Q: The target is a tail assembly chaperone from an unclassified Caudoviricetes virus, possibly just one domain of it.

Target sequence: MTGSKGKTDMKFYLTFGVQYPSVPHPTWAGADKDGWVAIEARDYDAARELAVAHFKTHWSMLYPAEHFPEEYNKRRFYPKGQLALLTAEGMEVKP

Starting minibinder sequence: QSAKFLVKLLKNKEDPTPDDLIDMLKFVAYEVTDEKSKSFIDRVIKVLDKFTKKQILVALKSVLKKLKKSGASSNAIALEEGIIEVVESQ

Predicted complex (target, then binder):
């Protein structure tokens, strides 16, 4: 049995600490204090599993979309915006 | 309630770092409408990663005092109180 994906997926936002990329990130060279990784998963636990699989413990916070005001955060704190999209299929880096 | 959920996310971190606290302060700044309070929080955000735990607590409590004095929303106050509680529990 294969599960349906994307149709019921929720959106999450993963942030990194202020030390990246000045300090090389252990698992992903794209990690950057000025952006976020969007994660699409069926729930918070699934999103967190994807975060840990790709970044281990080297991320700051993982927010459900309703707790991450994207336009405000891009304007004020994360000028690079979305760095990548992470799903069960893998990570798609934004050009 | 947004504040309780965000504090729970912070508590799920086994050893919250200054980076995690800065992320949460960004949400306090978002909830605040008073521009002087927002500016103070922004200044705290810029220096927090260089503070000791005692200095972090002083800064967080100063933010809380400003929020209460300026009549910030119960959500903003609850979030700031939750951040302080997490730091004090370390």
């Amino acid at each position: 049995m294969t599960g349906s994906k994307g149709k019921t997926d929720m959106k999450f936002y993963l942030t990194f600490g202020v030390q990246y990329p000045s300090v090389p990130h252990p698992t992903w060279a794209g990690a950057d204090k000025d952006g976020w990784v969007a994660i699409e998963a069926r729930d918070y636990d699934a999103a967190r599993e994807l975060a840990v699989a790709h970044f281990k413990t080297h991320w700051s916070m993982l927010y459900p979309a309703e707790h991450f005001p994207e336009e405000y955060n891009k304007r004020r704190f994360y000028p690079k915006g979305q760095l990548a999209l992470l799903t069960a299929e893998g990570m798609e880096v934004k050009p | 309630q947004s504040a309780k959920f965000l504090v729970k996310l912070l508590k799920n971190k086994e050893d919250p770092t200054p980076d995690d606290l800065i992320d949460m302060l960004k949400f306090v700044a978002y909830e605040v409408t008073d521009e002087k309070s927002k500016s103070f929080i922004d200044r705290v955000i810029k220096v927090l990663d260089k503070f000791t735990k005692k200095q972090i607590l002083v800064a967080l409590k100063s933010v809380l005092k400003k929020l209460k004095k300026s009549g910030a929303s119960s959500n903003a106050i609850a979030l700031e109180e939750g951040i302080i509680e997490v730091v004090e529990s370390q």

A: Every structure and effect here comes from computational prediction, with nothing measured in a lab.

Q: The first step is F5Y, in the binder's first helix, where Phe5 rests against the target's Pro64 and His67. What happens?

A: The edit is predicted to be tolerated, with about no change. Tyr5 touches the same residues, so its hydroxyl seems to add little. The starting design remains the parent sequence, the best so far and the basis for the next edit.

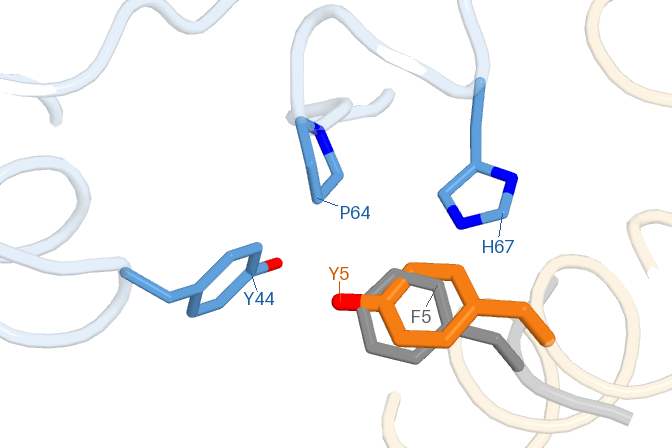
F5Y beside the target's Tyr44, Pro64 and His67, with the old side chain gray, the new one orange and target residues blue. Throughout, dashed lines are the polar contacts of just the one model drawn; the text goes by what most predictions agree on, which may be fewer bonds.

Q: In the same helix, Leu9 lies against the target's Tyr44 and Tyr63. What does L9E do?

A: The modelled interaction gets weaker. Glu9 hydrogen-bonds to Tyr44 but leaves Tyr63, and the binder's Phe27 loses the target's Tyr63 and Phe68. A charged group probably fits this aromatic patch poorly.

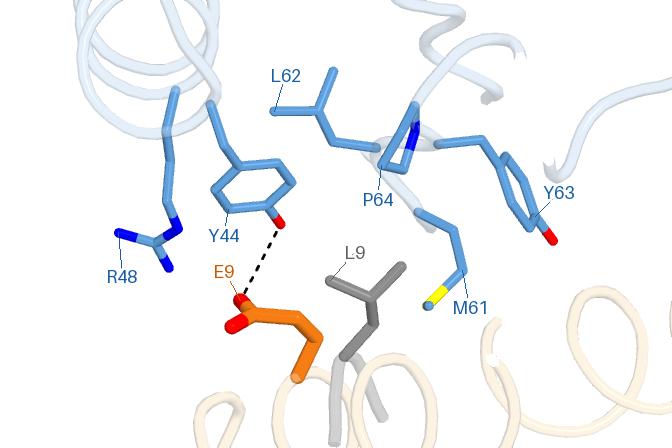
L9E with the target's Tyr44, Tyr63 and Pro64.

Q: What about L9I together with D49Y, which replaces a third-helix aspartate touching the target's Val18?

A: The pair is a predicted loss, with no reliable placement of the binder. Isoleucine's branching or tyrosine's bulk could be responsible.

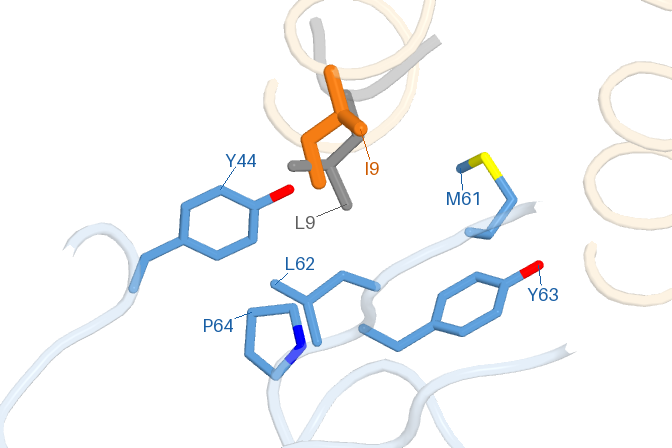
L9I with the target's Tyr44, Met61 and Tyr63.

Q: Asp23, in the second helix, hydrogen-bonds to the target's Thr15, Tyr63 and Tyr78 and contacts Met61. How does D23W fare?

A: It is expected to be a much weaker binder. The arrangement is uncertain, but a large indole is unlikely to reproduce a small carboxylate's bonds to those hydroxyls.

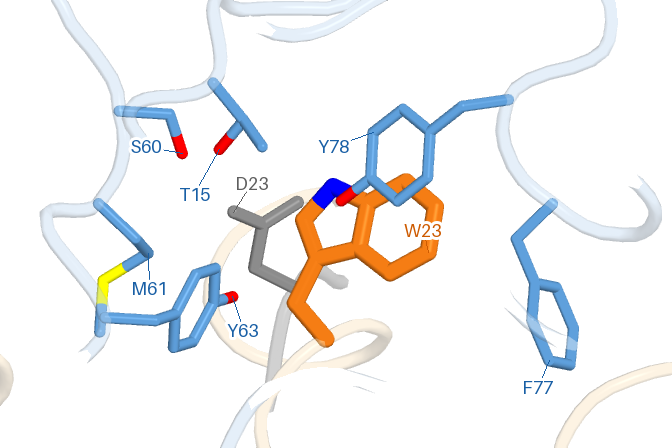
D23W with the target's Thr15, Tyr63 and Tyr78.

Q: One turn along, Lys26 lies against the target's Phe77 and Tyr78, hydrogen-bonding to the latter. And K26Q?

A: That is a large predicted loss, leaving no dependable structure. Lysine's long chain and positive tip may suit these rings better than a shorter, neutral amide.

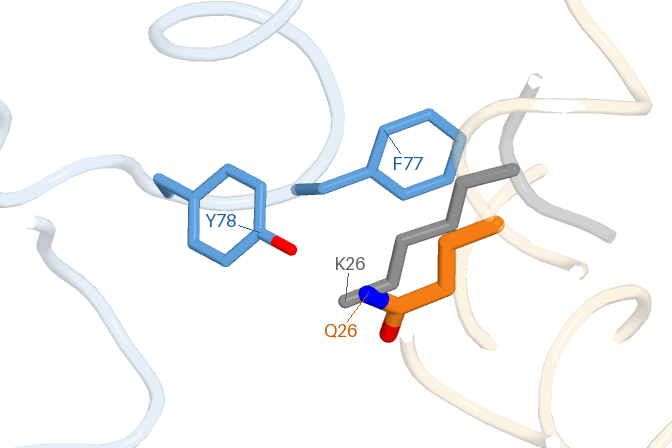
K26Q with the target's Phe77 and Tyr78.

Q: What if D23R puts arginine among the target hydroxyls that Asp23 bonds to?

A: The modelled interaction gets far weaker, and the binder's position is unclear. Arginine is longer, oppositely charged and a donor rather than an acceptor, so it probably cannot serve the same network.

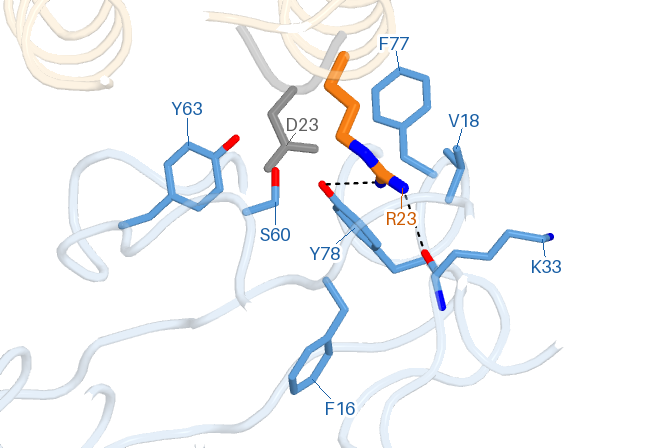
D23R with the target's Ser60, Tyr63 and Tyr78.

Q: The binder's loop residue Lys13 hydrogen-bonds to the backbone of the target's Trp59 and Ser60 and touches Met61. Asp42, in the third helix, forms a salt bridge with the target's Arg76. What comes of K13D with D42N?

A: Together they are predicted to be very damaging, and no trustworthy complex emerges. Aspartate cannot donate to backbone carbonyls and asparagine lacks the charge for a salt bridge, so either could matter.

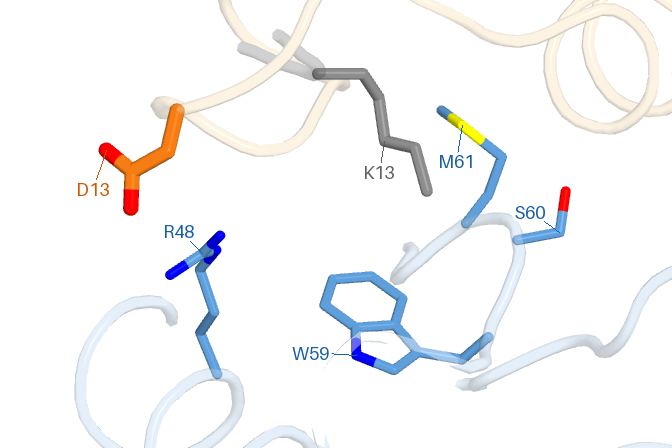
K13D, laid onto the earlier design's pose, with the target's Trp59, Ser60 and Met61.

Q: Next, L6F changes a first-helix leucine touching the target's Tyr63, while K13L replaces that backbone-bonding lysine. What is the result?

A: A large loss is predicted, without a clear binding mode. Leu13 has no side-chain donor and Phe6 may crowd its site, but their effects cannot be separated.

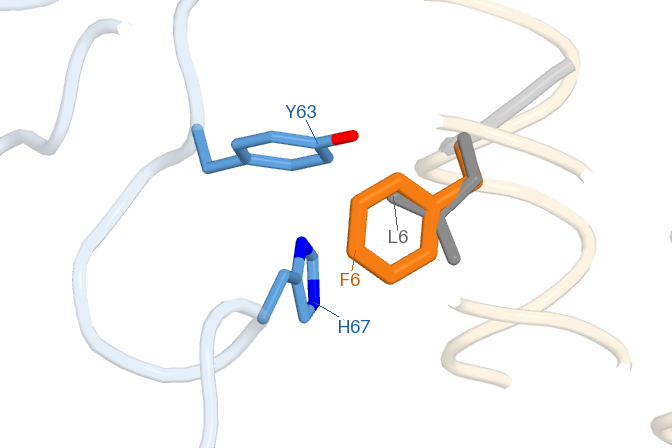
L6F with the target's Tyr63 and His67.

Q: How about F5L, beside the target's Pro64 and His67, with D42P at the salt bridge to its Arg76?

A: This variant is expected to be a far weaker binder, and its placement is unresolved. Proline removes the charge and can disrupt a helix, making it a plausible cause, though Leu5 may contribute.

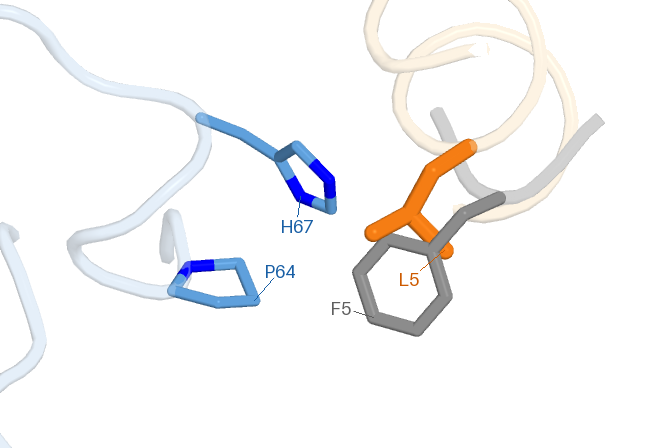
F5L with the target's Pro64 and His67.

Q: What does D42Q alone do, where Asp42 pairs with the target's Arg76?

A: It is predicted to be damaging. Gln42 still hydrogen-bonds to Arg76, and the binder's Lys38 no longer sits near that like charge, yet neither seems to make up for the salt bridge.

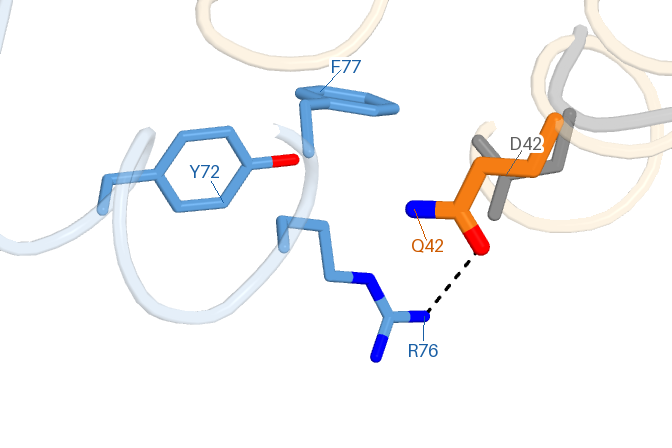
D42Q with the target's Tyr72, Arg76 and Phe77.

Q: D23E and K26R keep the charges of Asp23 and Lys26, which both bond to the target's Tyr78. How does that go?

A: The modelled interaction gets much weaker, with no credible arrangement to inspect. Charge alone appears insufficient, and size or shape may matter at one or both positions.

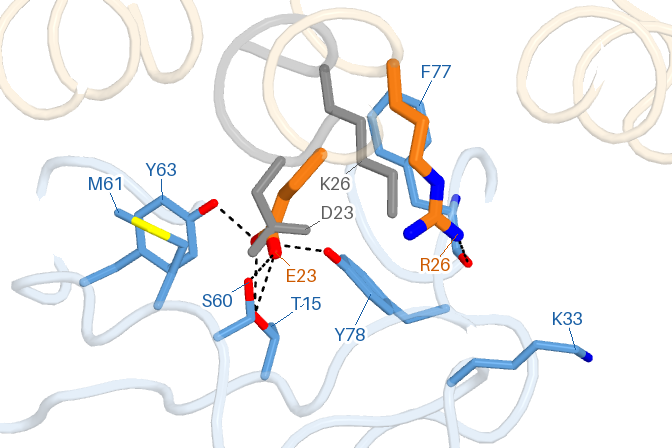
D23E and K26R with the target's Thr15, Tyr63, Phe77 and Tyr78.

Q: Now D23E, amid the target's hydroxyls, comes with D19L. In the second helix, Asp19 touches the target's Gly17 and bonds to the backbone of Val18. What follows?

A: The prediction is a loss, again with an uncertain structure. Leucine gives up a side-chain hydrogen bond and glutamate may overreach, but neither edit appears alone.

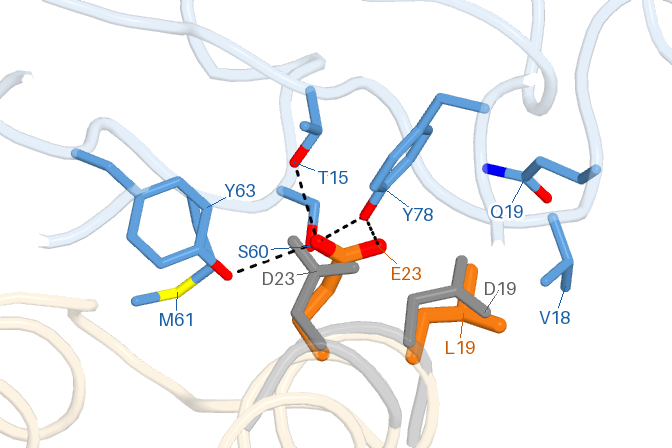
D23E and D19L with the target's Thr15, Val18, Tyr63 and Tyr78.

Q: What happens when K26A trims the lysine lying across the target's Phe77 and Tyr78?

A: It is expected to be a much weaker binder. No reliable complex is available, but alanine should be too short to cover those rings. As with glutamine, both reach and charge are reduced.

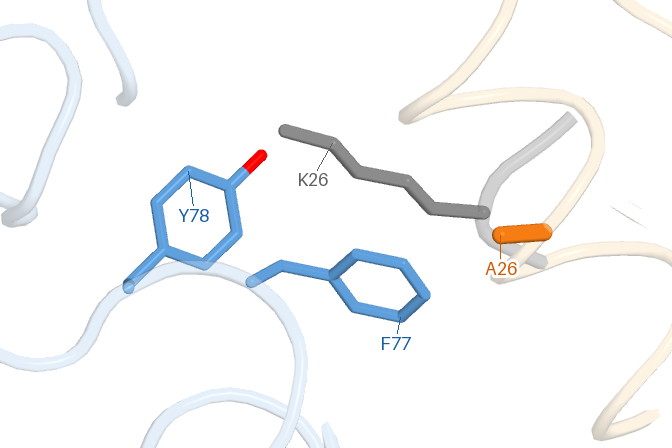
K26A with the target's Phe77 and Tyr78.

Q: And K13R, where Lys13 reaches the backbone of the target's Trp59 and Ser60?

A: The modelled interaction weakens, and the binder cannot be placed with confidence. The charge survives, so perhaps arginine's broad tip fits less well than lysine's compact one.

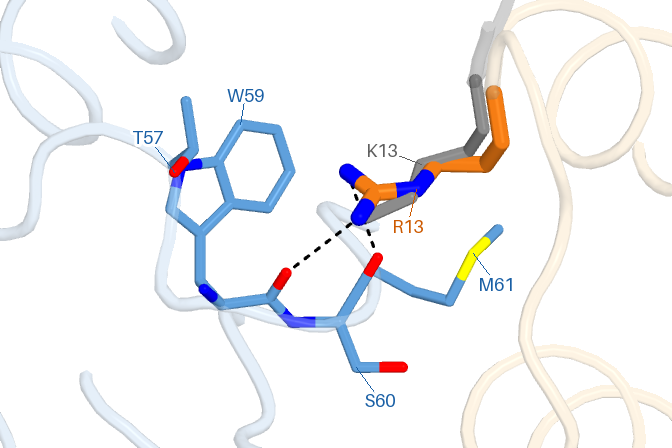
K13R with the target's Trp59, Ser60 and Met61.

Q: L9M revisits the leucine against the target's Tyr44 and Tyr63. What does it bring?

A: It brings a predicted loss. Met9 keeps Tyr44 but trades Tyr63 for Met61 and Leu62, while the binder's Lys13 loses Met61. Like glutamate, methionine gives up Tyr63, suggesting that leucine's shape matters. None of the edits so far is carried forward.

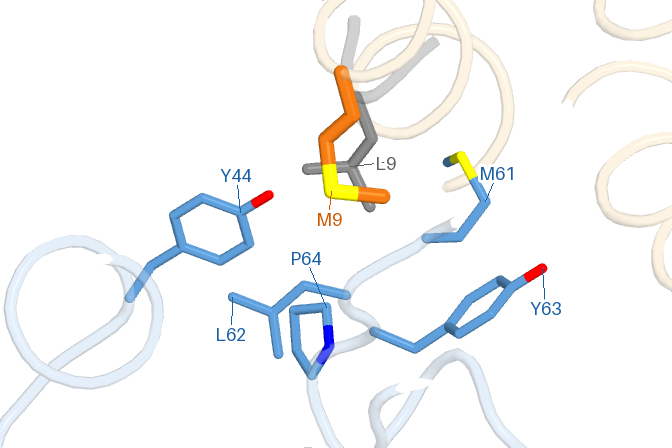
L9M with the target's Tyr44, Met61, Leu62 and Tyr63.

Q: The next step joins F5E, beside the target's Pro64 and His67, with Y30A, where the second helix meets its Pro69 and Tyr72. What is the outcome?

A: The pair is predicted to be advantageous and enters the parent sequence. Glu5 keeps only His67 and Ala30 only Tyr72. The binder's Leu9 gains the target's Pro64, while Lys13 loses its bond to Trp59. Less bulk may let the helices settle, but the contacts don't clearly explain the gain, and neither edit can be credited alone.

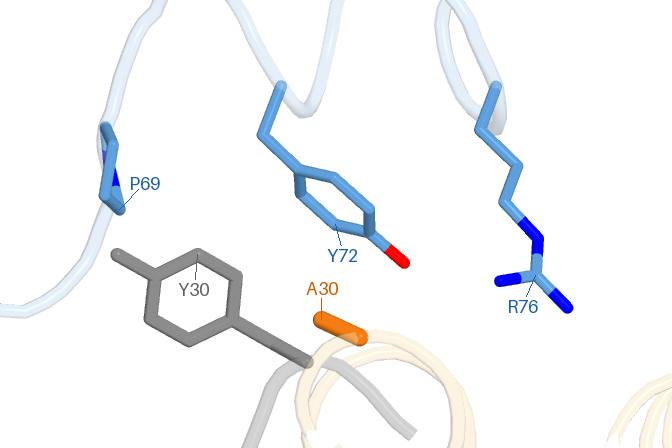
Y30A with the target's Pro69, Tyr72 and Arg76.

Q: In this parent sequence, the second helix's Phe27 touches the target's Tyr63, His67 and Phe68. What does F27M do?

A: The modelled interaction gets much stronger, and the edit is kept. Met27 retains Tyr63 and Phe68 but releases His67, which now hydrogen-bonds to the binder's Ser2 and touches its Leu6. Lys13 regains the target's Trp59 backbone. A flexible side chain may fit among these rings more easily and let the first helix approach.

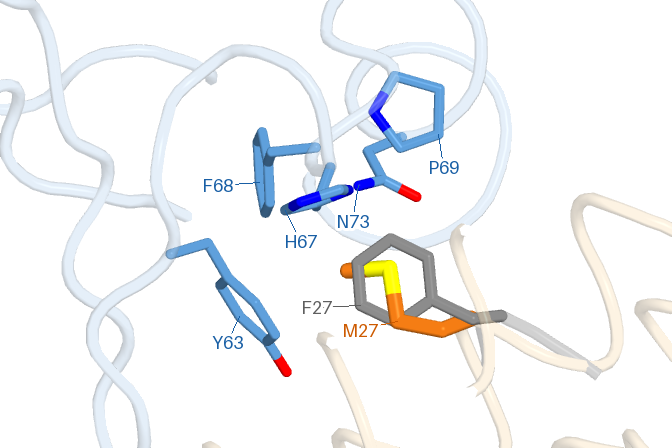
F27M with the target's Tyr63, His67 and Phe68.

Q: Nearby, Ala29 touches the target's Phe77, and its backbone hydrogen-bonds to Tyr72. How does A29V fare?

A: It is a predicted gain and joins the parent sequence. Val29 stays against Phe77, although the Tyr72 bond and the bond from the binder's Ser2 to His67 disappear. The binder's Lys38 also no longer sits near the target's Arg76. Better coverage of Phe77 or less charge repulsion could explain it.

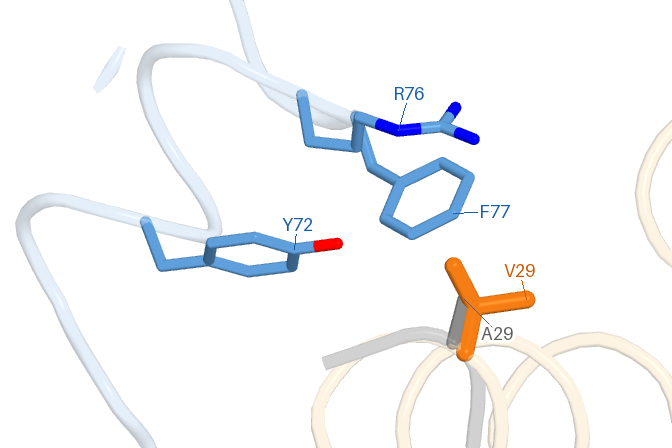
A29V with the target's Tyr72, Arg76 and Phe77.

Q: Which design is best overall?

A: The one carrying F5E, F27M, A29V and Y30A. It has a confidently modelled interface and is expected to be a far stronger binder than the start.

Final sequence: QSAKELVKLLKNKEDPTPDDLIDMLKMVVAEVTDEKSKSFIDRVIKVLDKFTKKQILVALKSVLKKLKKSGASSNAIALEEGIIEVVESQ

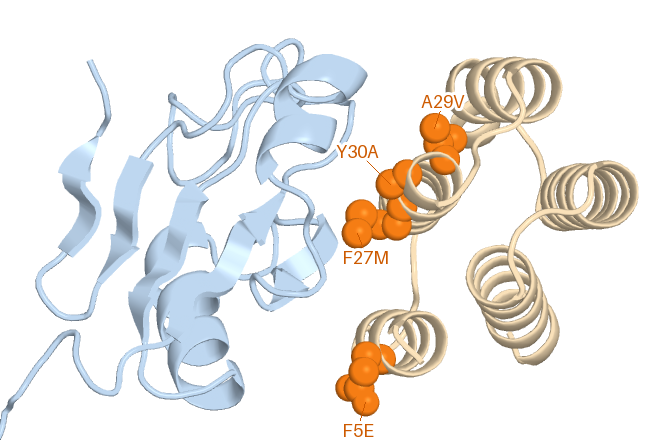
The final complex, with the target pale blue, the binder pale orange and side chains that differ from the start as orange spheres.

Q: What does this target want from a binder?

A: The predictions favor a precise set of charged side chains. The binder's Asp23 bonds to the target's Thr15, Tyr63 and Tyr78, and Lys26 lies across Phe77 and Tyr78. Replacing either is predicted to be very damaging in single edits. They also favor Lys13 against the target's Trp59 and Ser60 backbone, and Asp42 opposite its Arg76.

Around these, they favor modest hydrophobic side chains on the binder: Leu9 against the target's Tyr44 and Tyr63, flexible Met27 against Tyr63 and, in the final model, Pro69, and Val29 on Phe77. Glu5 and Ala30 are favored as a pair over the original aromatics.

They disfavor bulk or positive charge at binder position 23, shorter neutral residues at 26, a neutral replacement at 42, and even swaps as conservative as K13R and L9M.